Engineer: What is the target?

Analyst: A glutaredoxin family protein from Candidatus Marinimicrobia, possibly a single domain of it.

Engineer: And the site?

Analyst: It covers exposed strands, parts of the neighbouring helices, and loops that include both ends of the chain.

Engineer: Here is the target sequence: MIKHYPLLRFYTKENCQLCNVALEIVKRVAKKLKFTLETVDITQSDDLMMKYGIEIPVIEIDGNLEFKNEVNEKDLLRSIKKYSTEYVT

The binder is a nanobody, numbered sequentially along its chain, and it starts as: QVQLVESGGGLVQAGGSLRLSCAASGFTRGIIEERWYRQAPGKEREWVAAIDAEGGDTYYADSVKGRFTISRDNAKNTVYLQMNSLKPEDTAVYYCNVADDKDGEFYIPYWGQGTQVTVSA

Folding the sequences together gives this model.
Amino acid sequence: MIKHYPLLRFYTKENCQLCNVALEIVKRVAKKLKFTLETVDITQSDDLMMKYGIEIPVIEIDGNLEFKNEVNEKDLLRSIKKYSTEYVT
Amino acid sequence: QVQLVESGGGLVQAGGSLRLSCAASGFTRGIIEERWYRQAPGKEREWVAAIDAEGGDTYYADSVKGRFTISRDNAKNTVYLQMNSLKPEDTAVYYCNVADDKDGEFYIPYWGQGTQVTVSA
């Protein structure tokens, strides 16, 4: 069975303890499920700072907002699986 | 190291067609999936279509299924997105992307710079 490998965008900045905790969870999930990971430093964009500055870490999967502030492993696994399901060829 | 260059974007009337191209150059070892994403103004970048690098199986977001076709020309190292029955809501910058198994821990995305598609009513 062939799967799409969802894009996980992880919005973060330096000196963010909640972001570090969430990233460790992302790394644990990466050992169980396949996905692409892109980290986004929100301090590189005024728009991102306005949008997510008090909500980081923020996780989007294939462009859909899934988590703000906190994430746990079980919920992250479930969310990623939602986007990597059956395909029409 | 790897470079992706999109082309073929433009202005088209609703109901019309466009064909986007994504030419890959540089070293592409480890690529497992080639994809198109798009981003409309004020929205997040969303997945559109994918093609498996190994088996050539294709996958589509529900919003484009039946209208868009992704394909690959291995001789030219180029991926195409044929877009038919275009609607104004398809207006976006379209990005070519590859998923690379370089790190072994994560698949790593590499992006092109994007090509604008504008669909007028």

Analyst: All structures and outcomes here are computed, with no affinity measured. Each mutant is built on and compared with the baseline, the best design so far.

Engineer: Take I32F/D57T/E105Y. The binder's I32, in CDR1, rests on target Y5. Its D57, in CDR2, has no lasting contact, and E105, in CDR3, grazes target K27 and A30. Is this mutant a stronger or weaker binder than the baseline?

Analyst: Far weaker, by prediction. It has no reliable placement on the target, and with three edits together, none can be singled out.

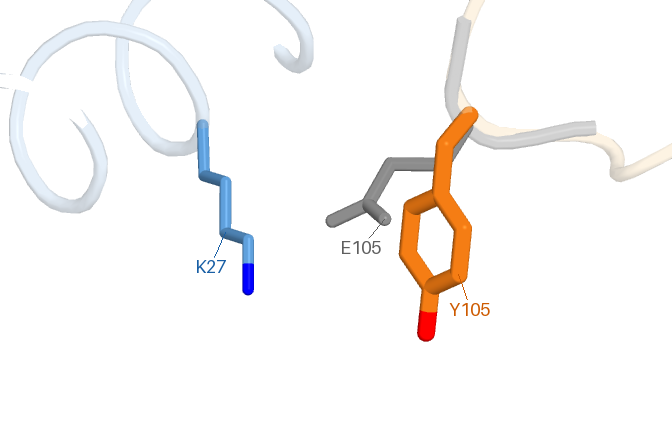
E105Y beside target K27, with the old side chain in gray, the new one in orange and target residues in blue. In every panel, a dashed line is a polar contact in that particular model; a bond that most other predictions lack is treated as absent in the text.

Engineer: Binder Y107, in CDR3, lies against target Y5, K34, F35 and T36. It hydrogen-bonds to K34 and pairs its backbone with F35 and L37. Could Y107R weaken the interaction?

Analyst: Yes, the predicted weakening is large, and no dependable pose emerges. A flexible, charged arginine probably replaces the ring's packing poorly, especially beside the positive K34.

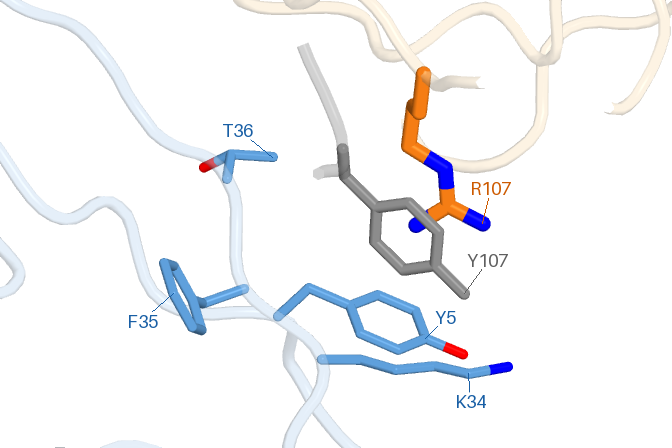
Y107R laid onto the baseline pose, with target Y5, K34, F35 and T36.

Engineer: The next CDR3 residue, I108, only brushes target T36. How's binding affected by I108Y?

Analyst: Negatively, in the model, and the pose becomes uncertain. So faint a contact doesn't explain that, though the larger ring might disturb the loop.

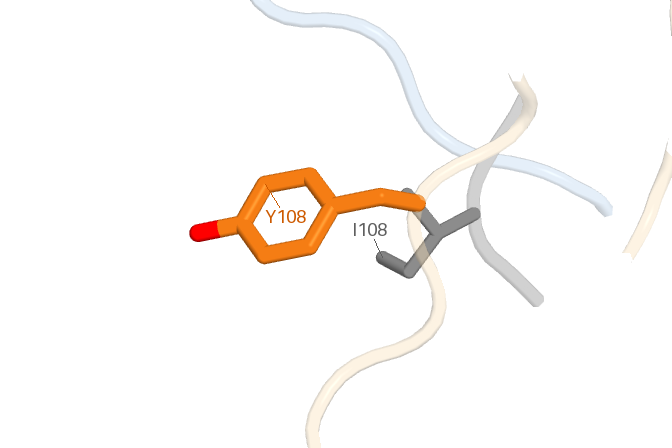
I108Y laid onto the baseline pose, with no target residue close enough to draw.

Engineer: Binder D52, in CDR2, makes no consistent contact. Does D52N strengthen binding?

Analyst: No, predicted binding stays about the same, so the baseline stands. N52 hydrogen-bonds to the backbone of target K3, while binder E105 gains contact with K27 and binder E44 loses G63. An added hydrogen bond need not bring a net gain.

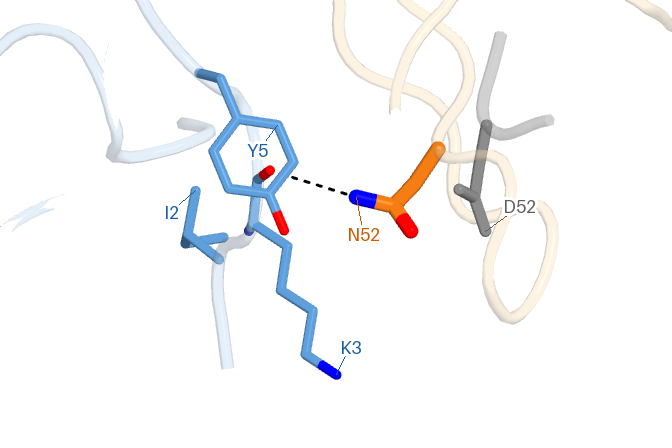
D52N with target I2, K3 and Y5.

Engineer: Binder E105 just skims target K27 and A30. Comment on whether E105D favours or disfavours binding.

Analyst: It favours binding in the prediction and becomes the baseline. D105 settles against K27. The shorter side chain may hold its negative charge in a better place along this lysine-rich helix.

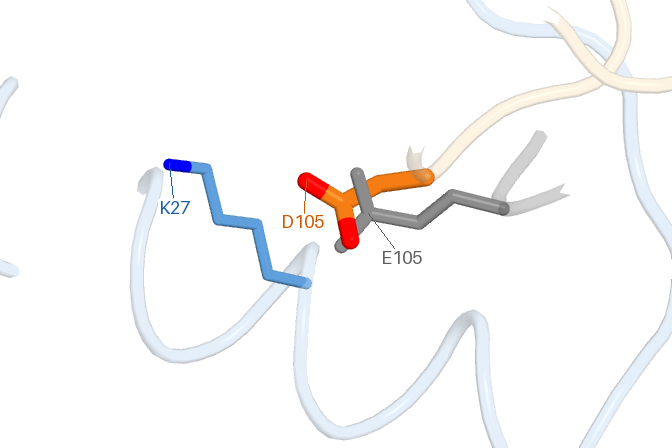
E105D beside target K27.

Engineer: In this baseline, binder Y59 of CDR2 sits against target K3 and Y87. Is Y59R an upgrade?

Analyst: No, a predicted downgrade. R59 touches H4 and Y87, and binder D52 picks up I2, but the K3 contact goes. This patch may prefer an aromatic ring to a positive charge near K3.

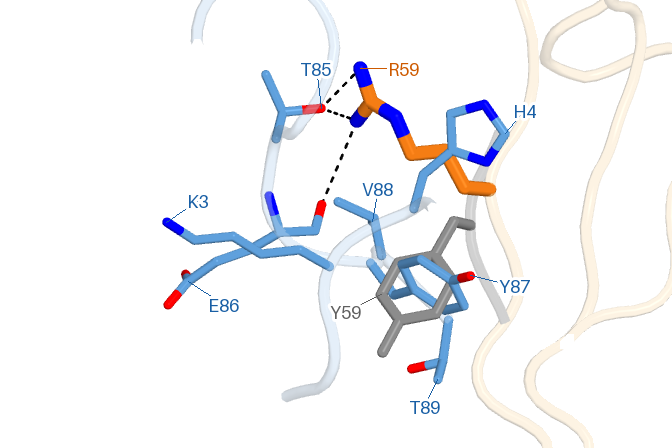
Y59R among target K3, H4 and T85 through T89.

Engineer: Binder F106, in CDR3, nestles among target V26, K27, A30, F35 and L37. Does F106M make a stronger or weaker binder?

Analyst: A much weaker one is expected, with no trustworthy pose. Methionine is hydrophobic too, but it probably can't fill this space between helix and strand as a rigid, flat ring does.

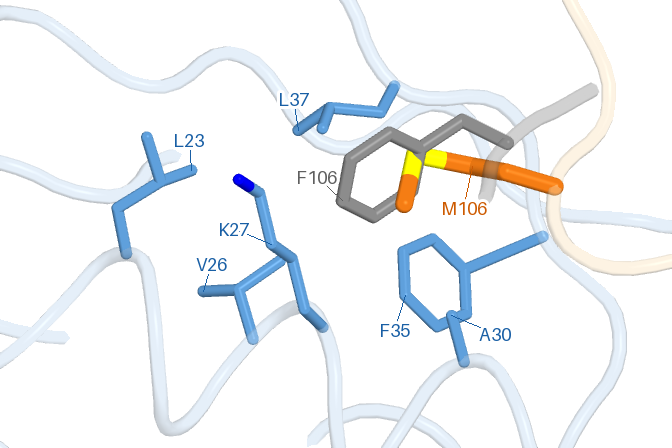
F106M with target L23, V26, K27, A30, F35 and L37.

Engineer: Binder E33, in CDR1, contacts target H4 and Y5, hydrogen-bonding to H4 and the Y5 backbone. G55, in CDR2, has no regular partner, and Y107 covers Y5 and K34 through T36. Could E33Q/G55D/Y107F weaken the interaction?

Analyst: Yes, it likely weakens it greatly. Q33 retains only its packing on Y5, D55 finds no partner, and binder F106 loses V26 and K27. F107 keeps the tyrosine's packing and pairs its backbone with F35 as well as L37. The lost hydrogen bonds at 33 are a suspect, but this mutant can't separate the edits.

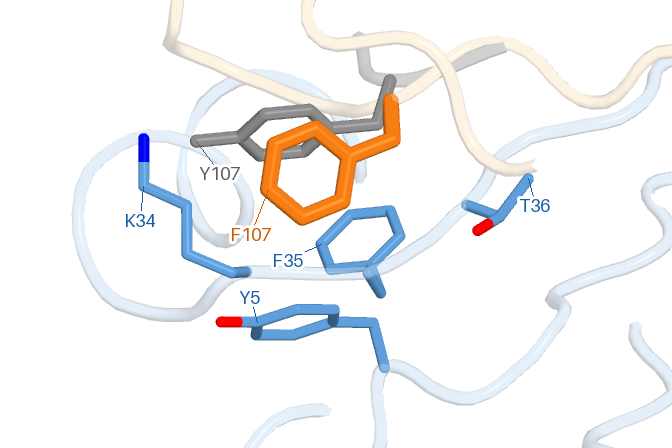
Y107F with target Y5, K34, F35 and T36.

Engineer: Binder P109, in CDR3, rests on target L7, T36 and L37. How does P109K affect binding?

Analyst: Very negatively, as modelled, leaving no credible pose. Proline probably both stiffens the loop and fits compactly on the strands, whereas lysine brings a long, charged chain to a largely nonpolar spot.

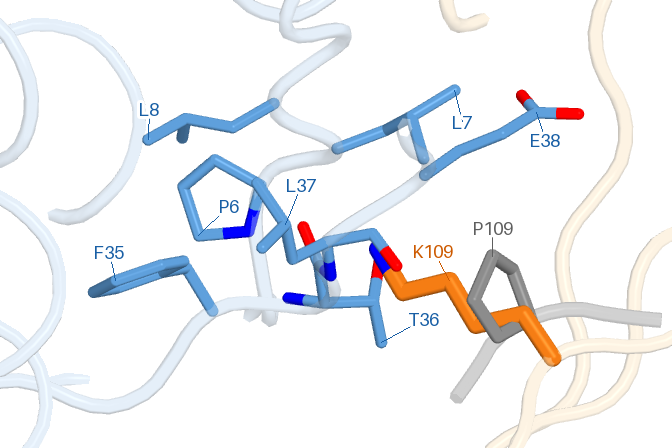
P109K laid onto the baseline pose, with target P6 through L8 and F35 through E38.

Engineer: Binder D105 leans on target K27. Does D105V strengthen binding?

Analyst: No, computed binding gets much weaker. V105 only grazes A30, and a new backbone hydrogen bond from binder Y107 to target F35 doesn't compensate. Losing the acid beside the helix's lysines is a plausible cause.

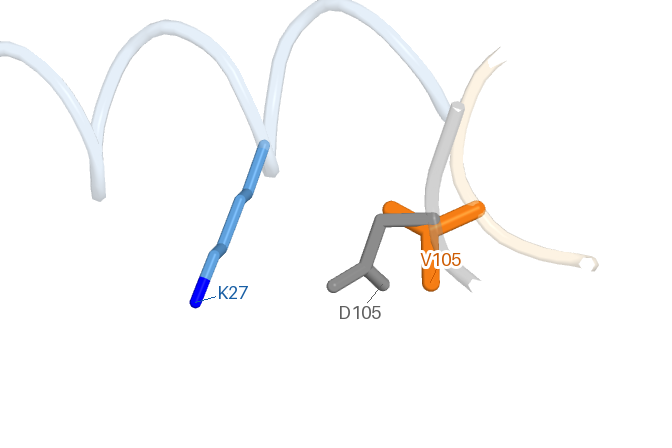
D105V beside target K27.

Engineer: Back to binder F106, amid target V26, K27, A30, F35 and L37. Does F106L favour or disfavour binding?

Analyst: It strongly disfavours predicted binding. L106 holds on to L37 alone, although binder Y59 gains a hydrogen bond to the target's K3 backbone. As with methionine, hydrophobicity seems insufficient without the ring's reach.

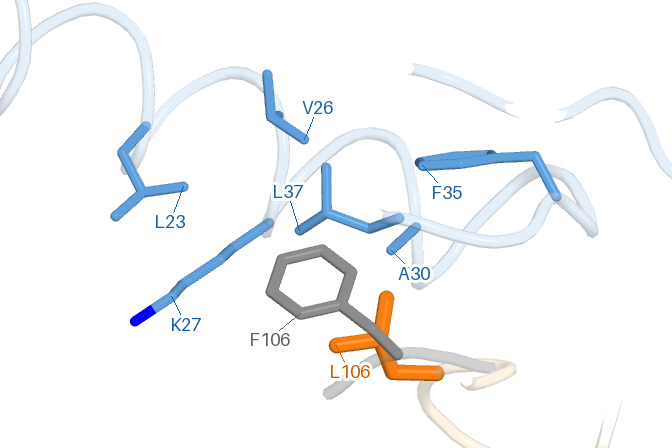
F106L with target L23, V26, K27, A30, F35 and L37.

Engineer: Binder E33 touches and hydrogen-bonds to both target H4 and Y5. Is E33Q by itself an upgrade?

Analyst: No, the model makes it a downgrade. Q33 still meets Y5 but loses H4 and the hydrogen bonds, and binder E44 slips off G63. The carboxylate, with two acceptor oxygens, appears to suit this segment better than an amide. The drop is smaller than with E33Q/G55D/Y107F, so this edit may explain only part of that result.

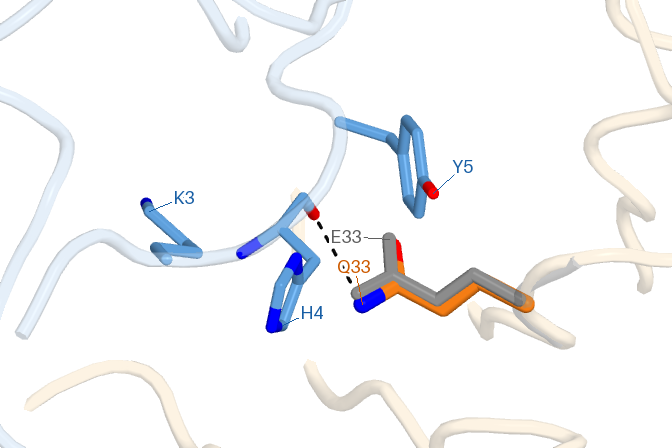
E33Q with target K3, H4 and Y5.

Engineer: Binder Y59 contacts target K3 and Y87. In CDR3, A99 brushes T36, and I108 brushes T36 and L37. Is Y59D/A99V/I108T stronger or weaker than the baseline?

Analyst: Far weaker in the prediction, with no settled pose. Removing the ring at 59 could contribute, but so could either CDR3 edit.

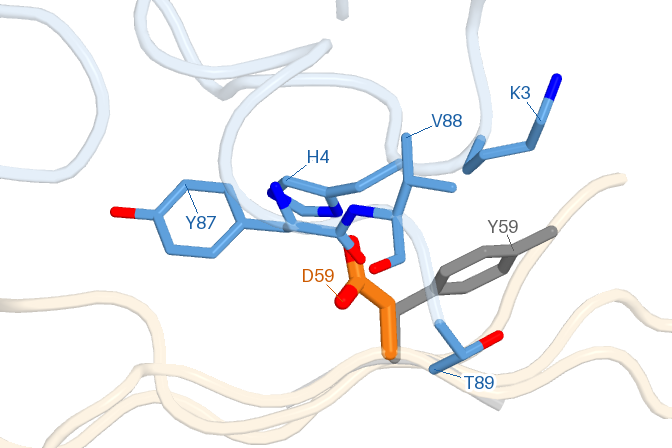
Y59D laid onto the baseline pose, with target K3, H4, Y87, V88 and T89.

Engineer: Binder D57 has no stable contact, F106 sits between the target's helix and F35 and L37, and Y107 covers Y5 and K34 through T36. Could D57Y/F106Y/Y107F weaken the interaction?

Analyst: Unlikely; it is predicted to strengthen it, and all three edits enter the baseline. Y57 reaches target I2, Y87 and T89, while binder T58 pairs its backbone with V88. Y106 keeps A30, F35 and L37 but gives up V26 and K27. F107 keeps its packing and adds backbone pairing with F35. Binder D105 gains A30, and E33 loses its packing on Y5. Engaging the target's chain ends while retaining both CDR3 rings may explain the gain, but no single edit can take the credit.

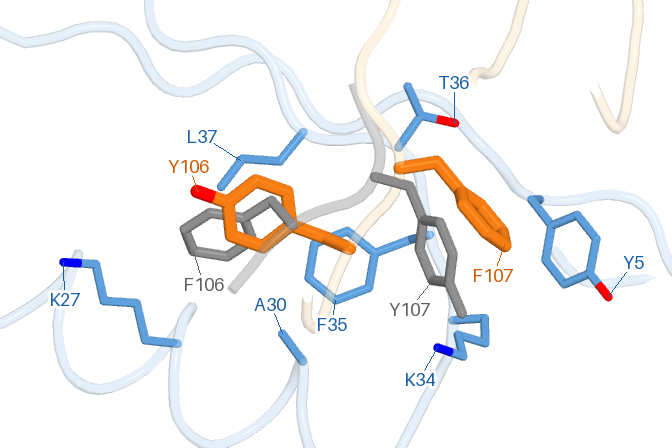
Y107F and F106Y with target Y5, K27, A30 and K34 through L37.

Engineer: Binder Y59 now lies against target T85 and Y87, with a hydrogen bond to T85. How's binding affected by Y59W?

Analyst: Positively, by prediction, so W59 is carried forward. It contacts I2, K3, H4, T85 and Y87 and hydrogen-bonds to the T85 backbone. The broader ring seems to bridge the two ends of the target chain. Binder W47 gains a backbone hydrogen bond with D62 and binder A50 meets H4, though Y57 loses T89 and T58 loses V88.

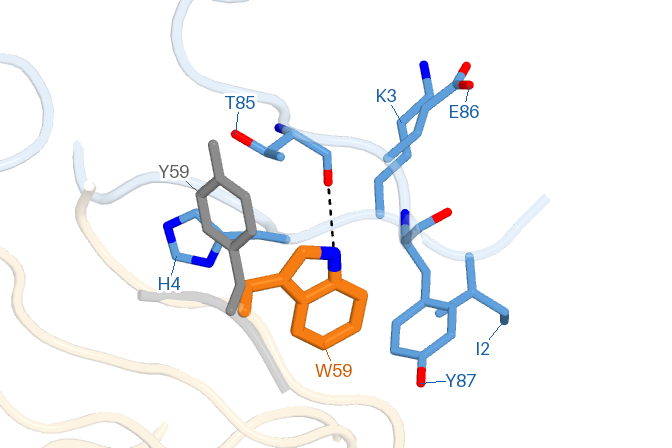
Y59W with target I2, K3, H4, T85, E86 and Y87.

Engineer: Binder D105 now touches target A30 and forms a salt bridge with K31. Does D105N strengthen binding?

Analyst: No, expected binding falls sharply. N105 loses the salt bridge and scarcely reaches A30. Asparagine is nearly the same shape as aspartate, which points to the charge as the important feature.

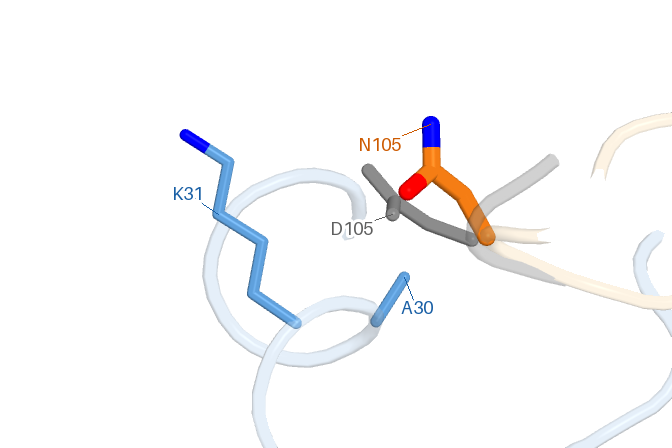
D105N with target A30 and K31.

Engineer: Binder R35, in CDR1, hydrogen-bonds to target T36 and the Y5 backbone. W59 spans I2 through H4, T85 and Y87, and I108 skims T36. Comment on whether R35Y/W59Y/I108S favours binding.

Analyst: It heavily disfavours it in the model, and no clear pose remains. The mutant undoes the earlier gain at 59 and removes an arginine that links two target segments, but each edit's share is unknown.

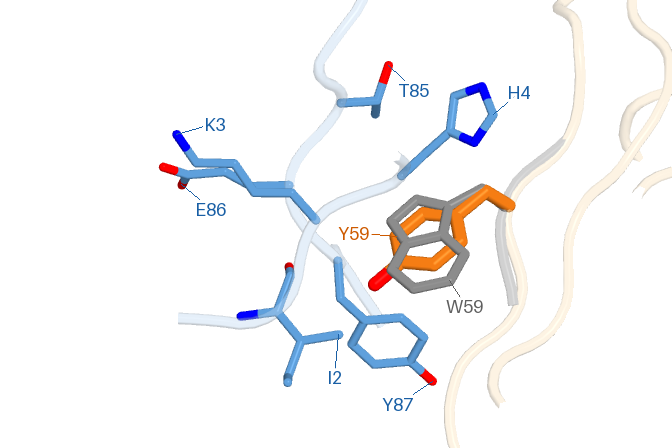
W59Y laid onto the baseline pose, with target I2, K3, H4, T85, E86 and Y87.

Engineer: Binder F107 lies on target Y5, K34, F35 and T36, and pairs its backbone with F35 and L37. Is F107L an upgrade?

Analyst: No, a computed downgrade, although L107 keeps all those partners. Binder E33 regains its packing on Y5, while D105 trades its salt bridge with K31 for simple contact. That loss may matter, or leucine may cover the same surface less snugly than a ring.

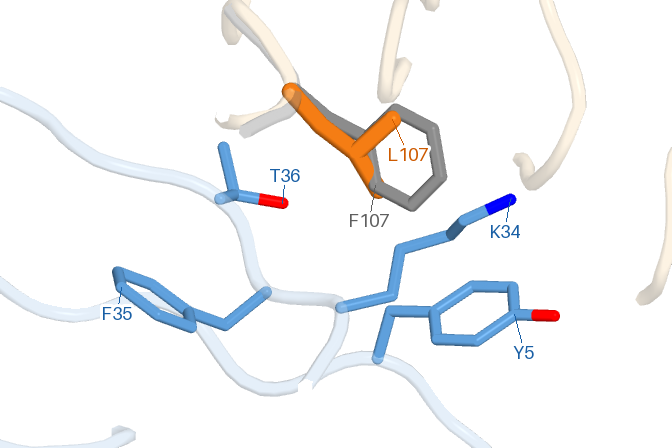
F107L with target Y5, K34, F35 and T36.

Engineer: Binder E33 rests on target H4 and hydrogen-bonds to it and to the Y5 backbone. Is the E33P mutant stronger or weaker?

Analyst: Much weaker, as predicted, and its placement is unresolved. Proline's side chain can't form those bonds, and it may distort the binder's backbone too.

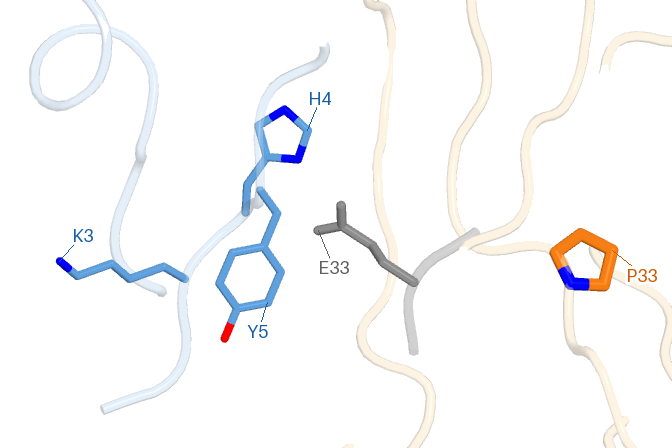
E33P laid onto the baseline pose, with target K3, H4 and Y5.

Engineer: Which design comes out best overall?

Analyst: The one carrying D57Y/Y59W/E105D/F106Y/Y107F. It is predicted to bind far better than the start, and its interface is modelled with confidence.

Its sequence is: QVQLVESGGGLVQAGGSLRLSCAASGFTRGIIEERWYRQAPGKEREWVAAIDAEGGYTWYADSVKGRFTISRDNAKNTVYLQMNSLKPEDTAVYYCNVADDKDGDYFIPYWGQGTQVTVSA

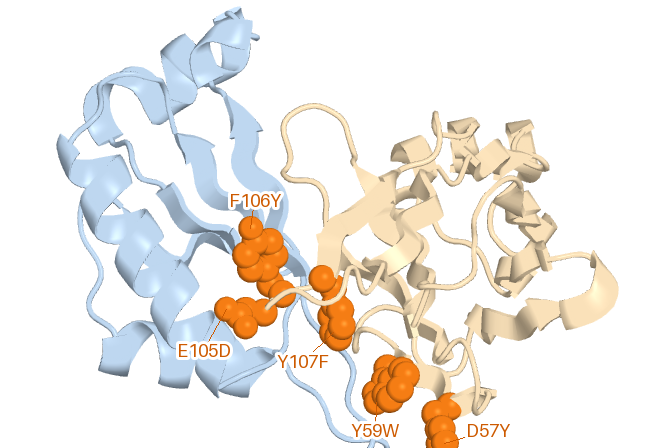
The whole final complex, with the target in pale blue, the binder in pale orange and side chains that differ from the start as orange spheres.

Engineer: So what does this target want from a binder?

Analyst: The predictions favour a CDR3 that pairs its backbone with target F35 and L37. It carries aspartate at 105 near the helix lysines, an aromatic ring at 106 against A30 and L37, another at 107 against Y5 and K34 through T36, and proline at 109 over L7.

They also favour glutamate at 33 for hydrogen bonds to target H4 and Y5, and tryptophan at 59 across the chain ends. Tyrosine at 57 adds contact with I2 and Y87, though it is never tested alone. Binder R35 and the framework residues Y37, E44, W47 and W111 supply further contacts, whose individual worth is untested.

They argue against neutral residues at 33 or 105, aliphatic replacements for the rings at 106 and 107, positive charges at 59, 107 or 109, and a bulky tyrosine at 108, even though that position hardly meets the target.